Q: What surface does this minibinder cover on its target, the Streptomyces bleomycin resistance protein?

The target sequence is MSAERAVPVLRVRDMDTSLPWYARLGFHPRWEHRFGPGFPRYAELARGPVRLHLSEHGGDAPPDGLVYLRLADPGAVAAEFGARLRDQPWGPEAELRDPDGNRLRVGPLDD

The starting binder is MLKLKDMEIEAAEPVAEGEPLSLEIKARDEDDNTWDIQALYSRDLDTIITLAVLDEKGNQRDELSSEAKDQVLKFFKRIGGKKYFEN

Structure prediction before any mutation:
Amino acid sequence: MSAERAVPVLRVRDMDTSLPWYARLGFHPRWEHRFGPGFPRYAELARGPVRLHLSEHGGDAPPDGLVYLRLADPGAVAAEFGARLRDQPWGPEAELRDPDGNRLRVGPLDD
Amino acid sequence: MLKLKDMEIEAAEPVAEGEPLSLEIKARDEDDNTWDIQALYSRDLDTIITLAVLDEKGNQRDELSSEAKDQVLKFFKRIGGKKYFEN
């Protein structure tokens, strides 16, 4: 049976810049769409069961989004981005900023 | 305030296997101006996840997208638009 999920939508300026950045975080596009030449792009990214949407459209999401991610490898992610793991009451956490200023807070899975 | 009427689906095509659906819609507003609307419907989220509104000159009117989104979704559901996922 399918699990309940959330799909955050993040504002980006240039999919060609964003997709490689999110690939370093383990997210790969399931699909990408543009209505025609010159139109803004929209993509769905996946890392396992986790989905994110990226939109170049001005009306889909505000800038400076924030997402918490519970991932299996927060230390490796922090190292990849040169980010510091900081102790939080819920565990160690790294904060990443994507090329457009969206914040991704990466911490461990439960236990 | 943009109010759309007389909407017609001009084209409907899945982007990827089974999801999402890309829609081309021709519409008129209350003043009989003609609009082209390009919309992306997600079956998974059951909503219009993004759209572009084009005026009669083909210019994108991003400021109108929010107002058009709900109206296009209501239209899509009223005509049973999920049928376009099936051949």
């Amino acid at each position: 049976m399918s699990a309940e999920r959330a799909v955050p939508v993040l504002r980006v300026r240039d999919m060609d810049t964003s997709l490689p950045w999110y690939a370093r975080l383990g997210f790969h596009p399931r699909w990408e769409h543009r209505f025609g030449p010159g139109f803004p792009r929209y993509a769905e990214l996946a890392r396992g069961p986790v989905r994110l949407h990226l939109s170049e459209h001005g009306g889909d999401a505000p800038p400076d989004g924030l997402v918490y991610l519970r991932l299996a490898d927060p230390g490796a992610v922090a190292a990849e981005f040169g980010a510091r793991l900081r102790d939080q009451p819920w565990g160690p956490e790294a904060e990443l900023r994507d090329p457009d200023g969206n914040r991704l807070r990466v911490g461990p899975l439960d236990d | 305030m943009l109010k759309l009427k007389d909407m017609e689906i001009e084209a409907a095509e899945p982007v990827a296997e089974g999801e999402p659906l890309s829609l081309e819609i021709k519409a008129r507003d209350e003043d009989d101006n003609t609009w082209d609307i390009q919309a992306l419907y997600s079956r998974d989220l059951d909503t219009i996840i993004t759209l572009a509104v084009l005026d009669e000159k083909g210019n994108q009117r991003d400021e109108l997208s929010s107002e058009a989104k709900d109206q296009v979704l209501k239209f899509f559901k009223r005509i049973g638009g999920k049928k376009y996922f099936e051949n």

A: It lies across the target's strands and neighboring loops. The patch is rich in rings, including W31, H33, F35, F39, Y42 and H57, with charged residues such as R5, E44 and D60 around them. All structures and binding effects here are computational predictions, not experimental measurements.

Q: The binder's Q38, on its third strand, rests against the target's F35. What does Q38Y do?

A: It is predicted to be beneficial and becomes the current lead. Y38 keeps the contact with F35 and also reaches the target's F39, while the binder's T50 and A52 lose touch with F35. A broad ring plausibly suits this pair of phenylalanines.

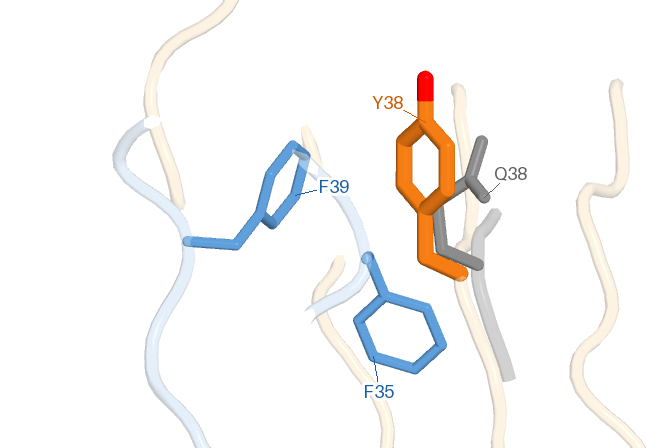
Q38Y beside the target's F35 and F39, with the old side chain in gray, the new one in orange and target residues in blue. Dashes in these pictures mark polar contacts in a single prediction; only those that persist from model to model count as bonds in the text.

Q: The binder's loop residue D44 sits near the like-charged E44 of the target, and in the starting design it pairs with the target's R5. What about D44R?

A: The calculation strongly disfavors it. R44 does form a salt bridge with E44, but it also comes close to the target's R30. With R5 nearby too, the site probably suits a negative charge better.

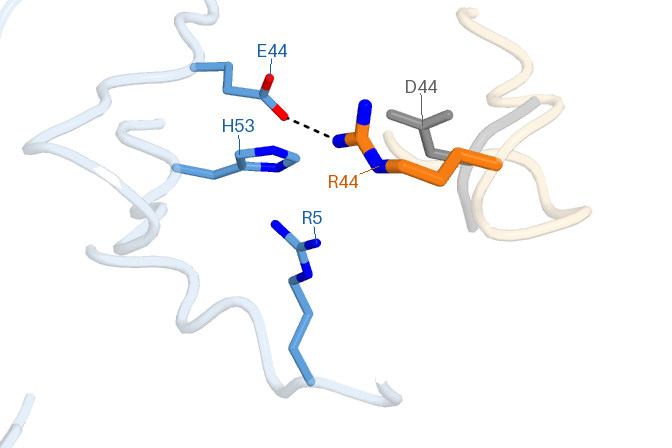
D44R with the target's R5, E44 and H53.

Q: The binder's T50, on the fourth strand, touches the target's Y42 and H57 and hydrogen-bonds to its D60. The binder's helical D62 lies against the target's G58. How does T50R/D62N fare?

A: It is predicted to be strongly deleterious. R50 keeps the ring contacts, adds F35 and forms a salt bridge with D60, while N62 only grazes H57. Arginine may be too bulky here, but the contacts offer no clear explanation, and either swap could be responsible.

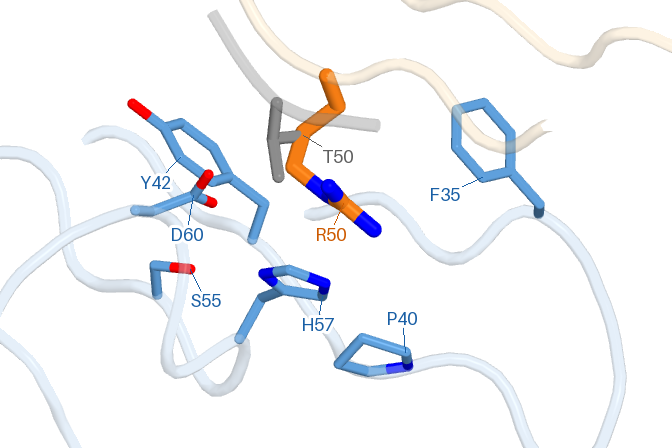
T50R among the target's F35, Y42, H57 and D60.

Q: Back at the binder's Y38, which lies against the target's F35 and F39, what happens with Y38F?

A: The swap is predicted to be neutral, so tyrosine stays. F38 meets the same phenylalanines, suggesting that the hydroxyl adds little.

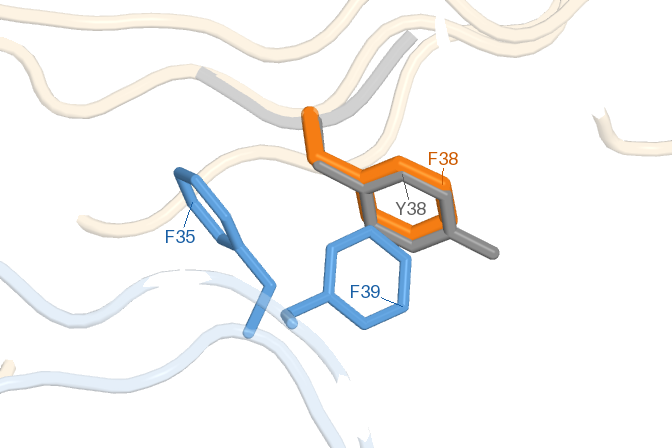
Y38F next to the target's F35 and F39.

Q: The binder's P20, on the second strand, touches the target's W31. Its L40, on the third, nestles among the target's W31, H33, F35 and Y42. What comes of P20S/L40T?

A: This variant is heavily disfavored by the calculation, which cannot place it on the target with confidence. Small polar side chains probably cover the aromatic patch poorly, though the swaps cannot be judged separately.

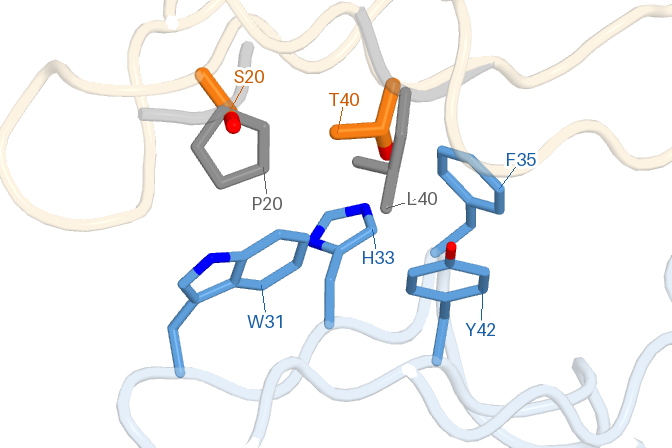
P20S/L40T with the target's W31, H33, F35 and Y42.

Q: The binder's L23, on the second strand, only brushes the target's F35. And L23K?

A: It is predicted to be deleterious. K23 finds no lasting partner. Some contacts appear elsewhere, but the binder's V15 stops touching the target's H33, and its S22 loses the hydrogen bond to that histidine. The effect may be indirect, through how the strand sits.

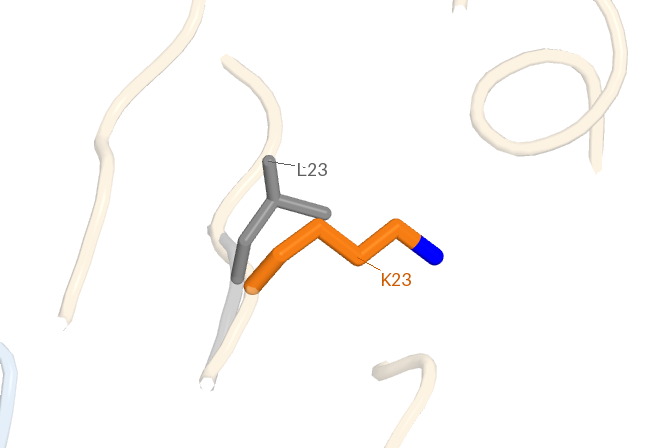
L23K, with no target residue close enough to be drawn.

Q: Suppose that swap at L23 is combined with one at the binder's D62, which rests on the target's G58. How does L23K/D62M compare with the current lead?

A: The calculation disfavors it by a wide margin. K23 skims F35, M62 has no stable contact, and the binder shifts, weakening its coverage of the target's W31, H33 and F39. Since L23K alone costs less, methionine seems to add to the damage, at least in this combination.

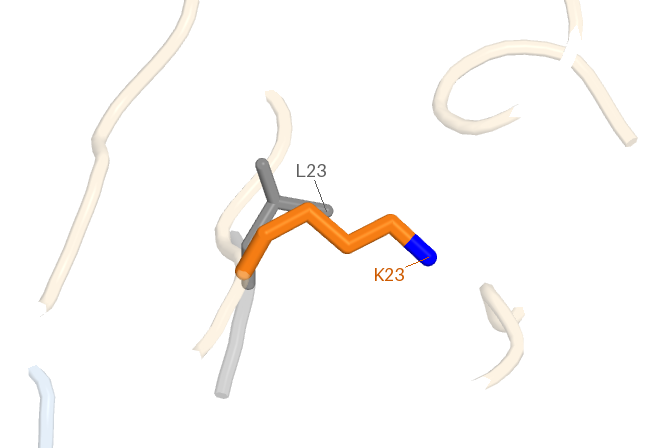
L23K in the L23K/D62M variant, with no target residue near enough to show.

Q: The binder's I49, on the fourth strand, sits against the target's W31 and Y42. What is the effect of I49Y?

A: A strongly deleterious effect is predicted. Y49 keeps those neighbors and adds the target's H53, so lost contacts at this position do not explain it. The large, rigid ring may fit awkwardly.

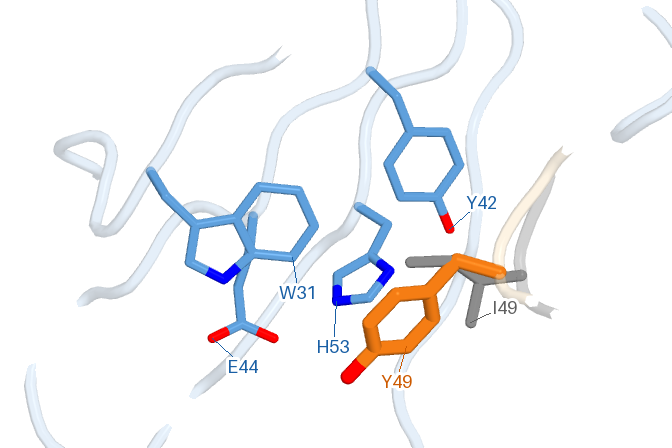
I49Y amid the target's W31, Y42, E44 and H53.

Q: The binder's P20 touches the target's W31, and its loop residue L45 lightly brushes the target's V7 and H53. What does P20M/L45W give?

A: The pair is predicted to be neutral and is not kept. M20 stays on W31, and W45 makes fuller contact with V7 and H53. The binder's A16 also reaches W31 and its E19 pairs with the target's R30, while its L40 leaves Y42. Gains and losses may cancel.

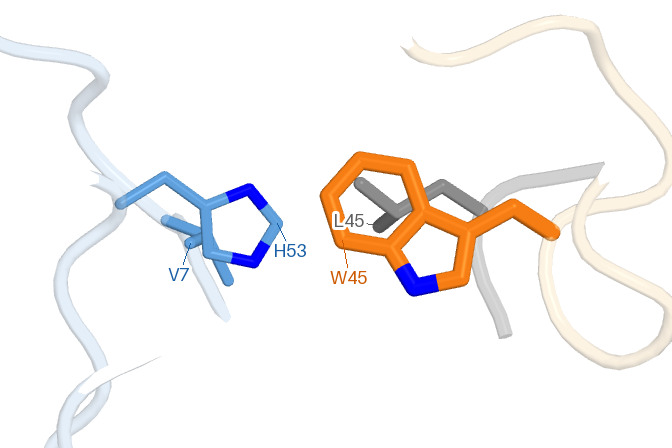
L45W near the target's V7 and H53.

Q: The binder's L40 contacts the target's W31, H33, F35 and Y42, and its I49 shares W31 and Y42. What about L40N/I49R?

A: It is sharply disfavored by the calculation, and no reliable bound arrangement emerges. Putting an amide and a charge in place of these greasy side chains probably spoils the central hydrophobic contact.

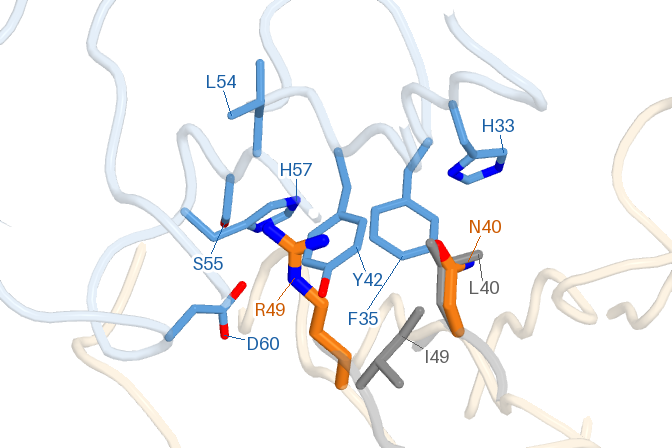
L40N/I49R laid onto the earlier design's pose, with target residues including H33, F35, Y42 and H57.

Q: The binder's loop residue Q60 makes only glancing contact with the target's F39 and P40. How does Q60F turn out?

A: The calculation favors it, and this variant becomes the current lead. F60 settles against both residues, whose nonpolar rings are natural partners for phenylalanine. The binder's K69 also gains a salt bridge with the target's D60, so the benefit may not be wholly local.

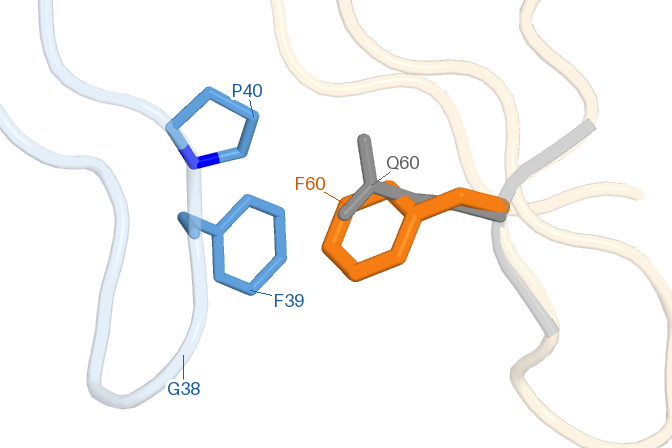
Q60F beside the target's G38, F39 and P40.

Q: With the binder's P20 against the target's W31 and its D62 against the target's G58, what does P20L/D62S do?

A: It is predicted to be beneficial, and both swaps join the current lead. L20 and S62 keep the same partners. The binder's A16 now touches W31, and its E19 hydrogen-bonds to W31 and forms a salt bridge with the target's R30, while its L40 lets go of W31 and Y42.

Replacing proline may let the strand resettle. However, similar contacts appear in the neutral P20M/L45W variant, and neither swap can take the credit alone.

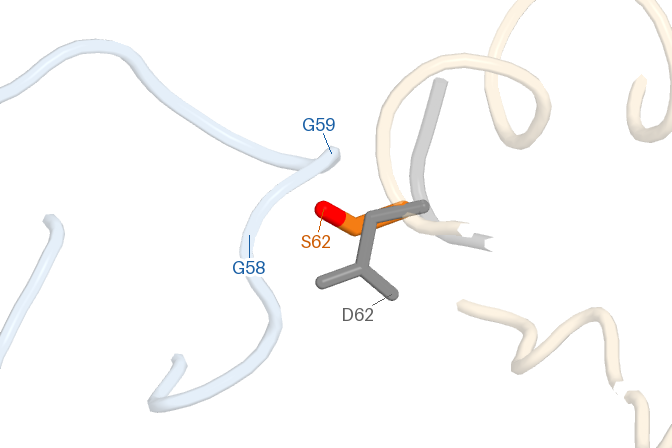
D62S by the target's G58 and G59.

Q: In the current lead, the binder's D44 forms a salt bridge with the target's R5. What happens with D44Q?

A: This swap is disfavored by the calculation. Q44 still hydrogen-bonds to R5, but an uncharged amide presumably cannot replace the attraction between opposite charges.

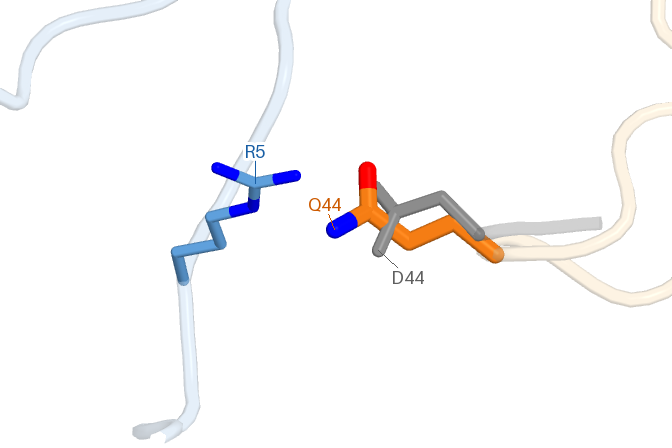
D44Q with the target's R5.

Q: The binder's A39, on the third strand, just grazes the target's F35, while its D44 pairs with the target's R5. How about A39E/D44K?

A: The variant is predicted to be severely deleterious. E39 remains marginal, and K44 gives up the R5 bridge and sits near the target's positive R30. The binder's E19 and T50 also lose hydrogen bonds to the target's W31 and H57, respectively. Charge reversal is the likely culprit, given D44R, although A39E may contribute.

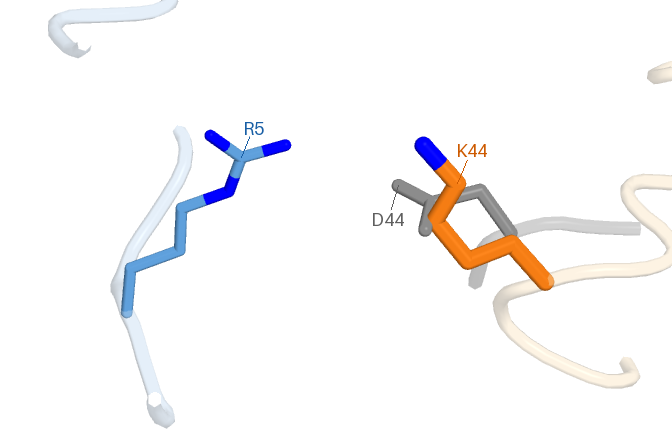
D44K with the target's R5.

Q: The binder's F60 lies against the target's F39 and P40. What does F60S do?

A: It is predicted to be neutral, and phenylalanine is retained. S60 has no persistent target contact, so the contacts do not account for the result. Despite the earlier gain from Q60F, the ring appears dispensable in the current lead.

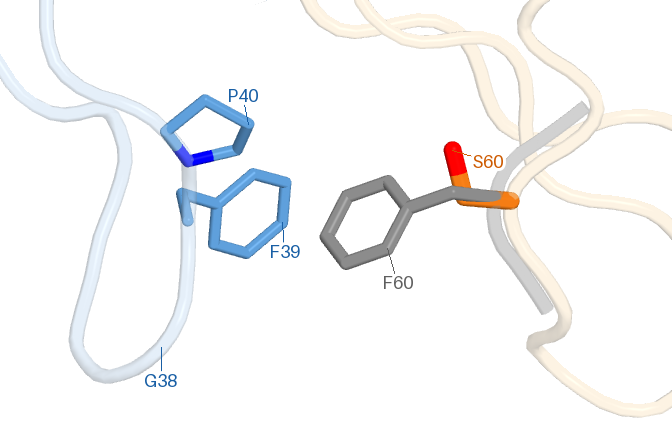
F60S beside the target's G38, F39 and P40.

Q: The binder's Y38 touches the target's F35 and F39, and its I49 touches the target's W31 and Y42. What is the outcome of Y38N/I49L?

A: The calculation finds this pair neutral, leaving the current lead in place. N38 still meets both phenylalanines, L49 keeps its neighbors and adds the target's H53, and the binder's T50 regains F35. A ring at position 38 thus seems optional in this combination, though one swap could be offsetting the other.

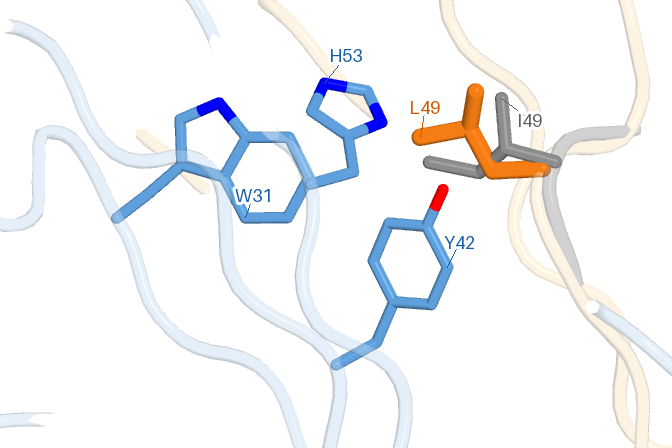
I49L among the target's W31, Y42 and H53.

Q: What about A39V alone, where the binder's alanine is in slight contact with the target's F35?

A: A neutral effect is predicted, so alanine stays. V39 is just as peripheral, and its extra bulk apparently finds nothing useful to cover.

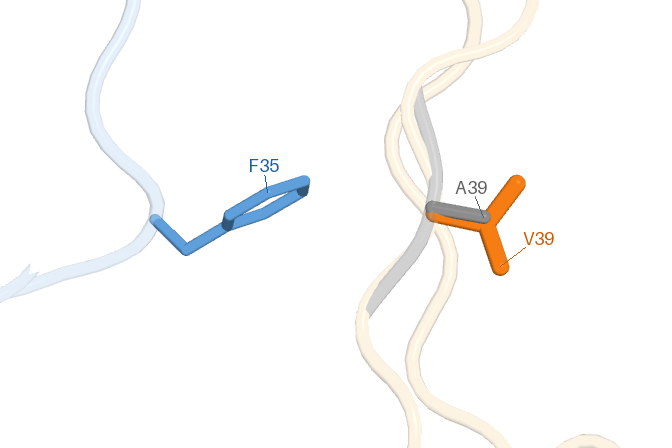
A39V near the target's F35.

Q: The binder's E19, on the second strand, pairs with the target's R30 and hydrogen-bonds to its W31, though it is close to the target's E44. The binder's L54, on the fourth strand, rests on the target's F39. How does E19A/L54Q fare?

A: It is predicted to be deleterious. A19 hardly reaches W31, and Q54 hardly reaches F39. Losing the polar links, the nonpolar contact or both probably outweighs any relief from repulsion near E44.

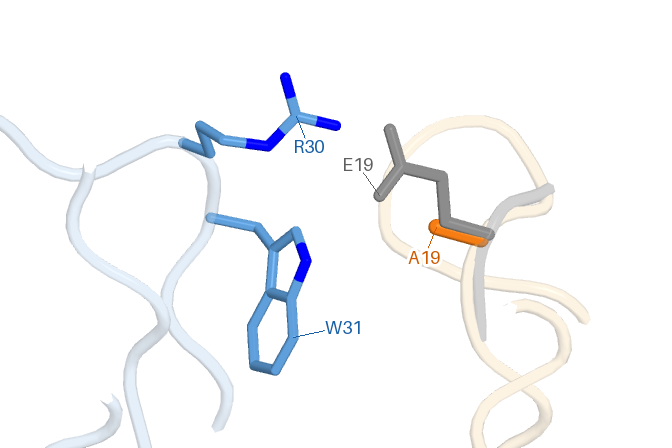
E19A with the target's R30 and W31.

Q: The binder's L40 now lies against the target's H33 and F35, and its D44 bridges to the target's R5. What comes of L40F/D44G?

A: The calculation strongly disfavors it and gives no trustworthy placement for the binder. Glycine removes the charge that pairs with R5, and phenylalanine may crowd the neighboring rings, but their shares cannot be separated.

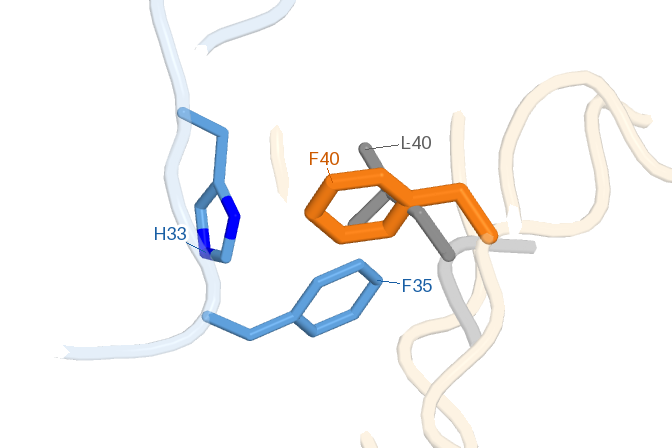
L40F next to the target's H33 and F35.

Q: Which design is best overall?

A: The one carrying P20L/Q38Y/Q60F/D62S. The calculation favors it over the start by a large margin and models its interface with confidence.

Its sequence is MLKLKDMEIEAAEPVAEGELLSLEIKARDEDDNTWDIYALYSRDLDTIITLAVLDEKGNFRSELSSEAKDQVLKFFKRIGGKKYFEN

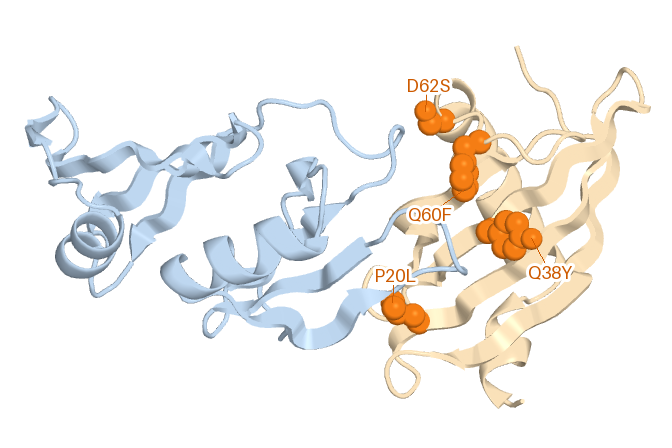
The whole final complex, with the target in pale blue, the binder in pale orange and the side chains that differ from the start as orange spheres.

Q: What does this target want from a binder?

A: The predictions favor moderately sized nonpolar side chains over its central rings. The binder's L20 and I49 cover the target's W31, with I49 also on Y42, and the binder's L40 covers H33 and F35. Every variant that replaces L40 fares badly in the calculation, though always with a second swap. The binder's Y38, A52, L54 and F60 gather around the target's F39. Rings at binder positions 38 and 60 are favored over the original glutamines, but neither appears indispensable.

Around this center, the predictions favor a negative charge at binder position 44, facing the target's R5. The best design also uses E19 against the target's R30 and W31, S22 against H33, T50 against H57 and D60, K69 against D60, and a small serine at position 62 by G58, though their individual worth is untested.

The calculation argues against a positive charge at binder position 44, lysine at 23 and tyrosine at 49. With less certainty, it also argues against polar residues at 40 and arginine at 49 or 50. An added contact or salt bridge is not enough by itself to improve predicted binding.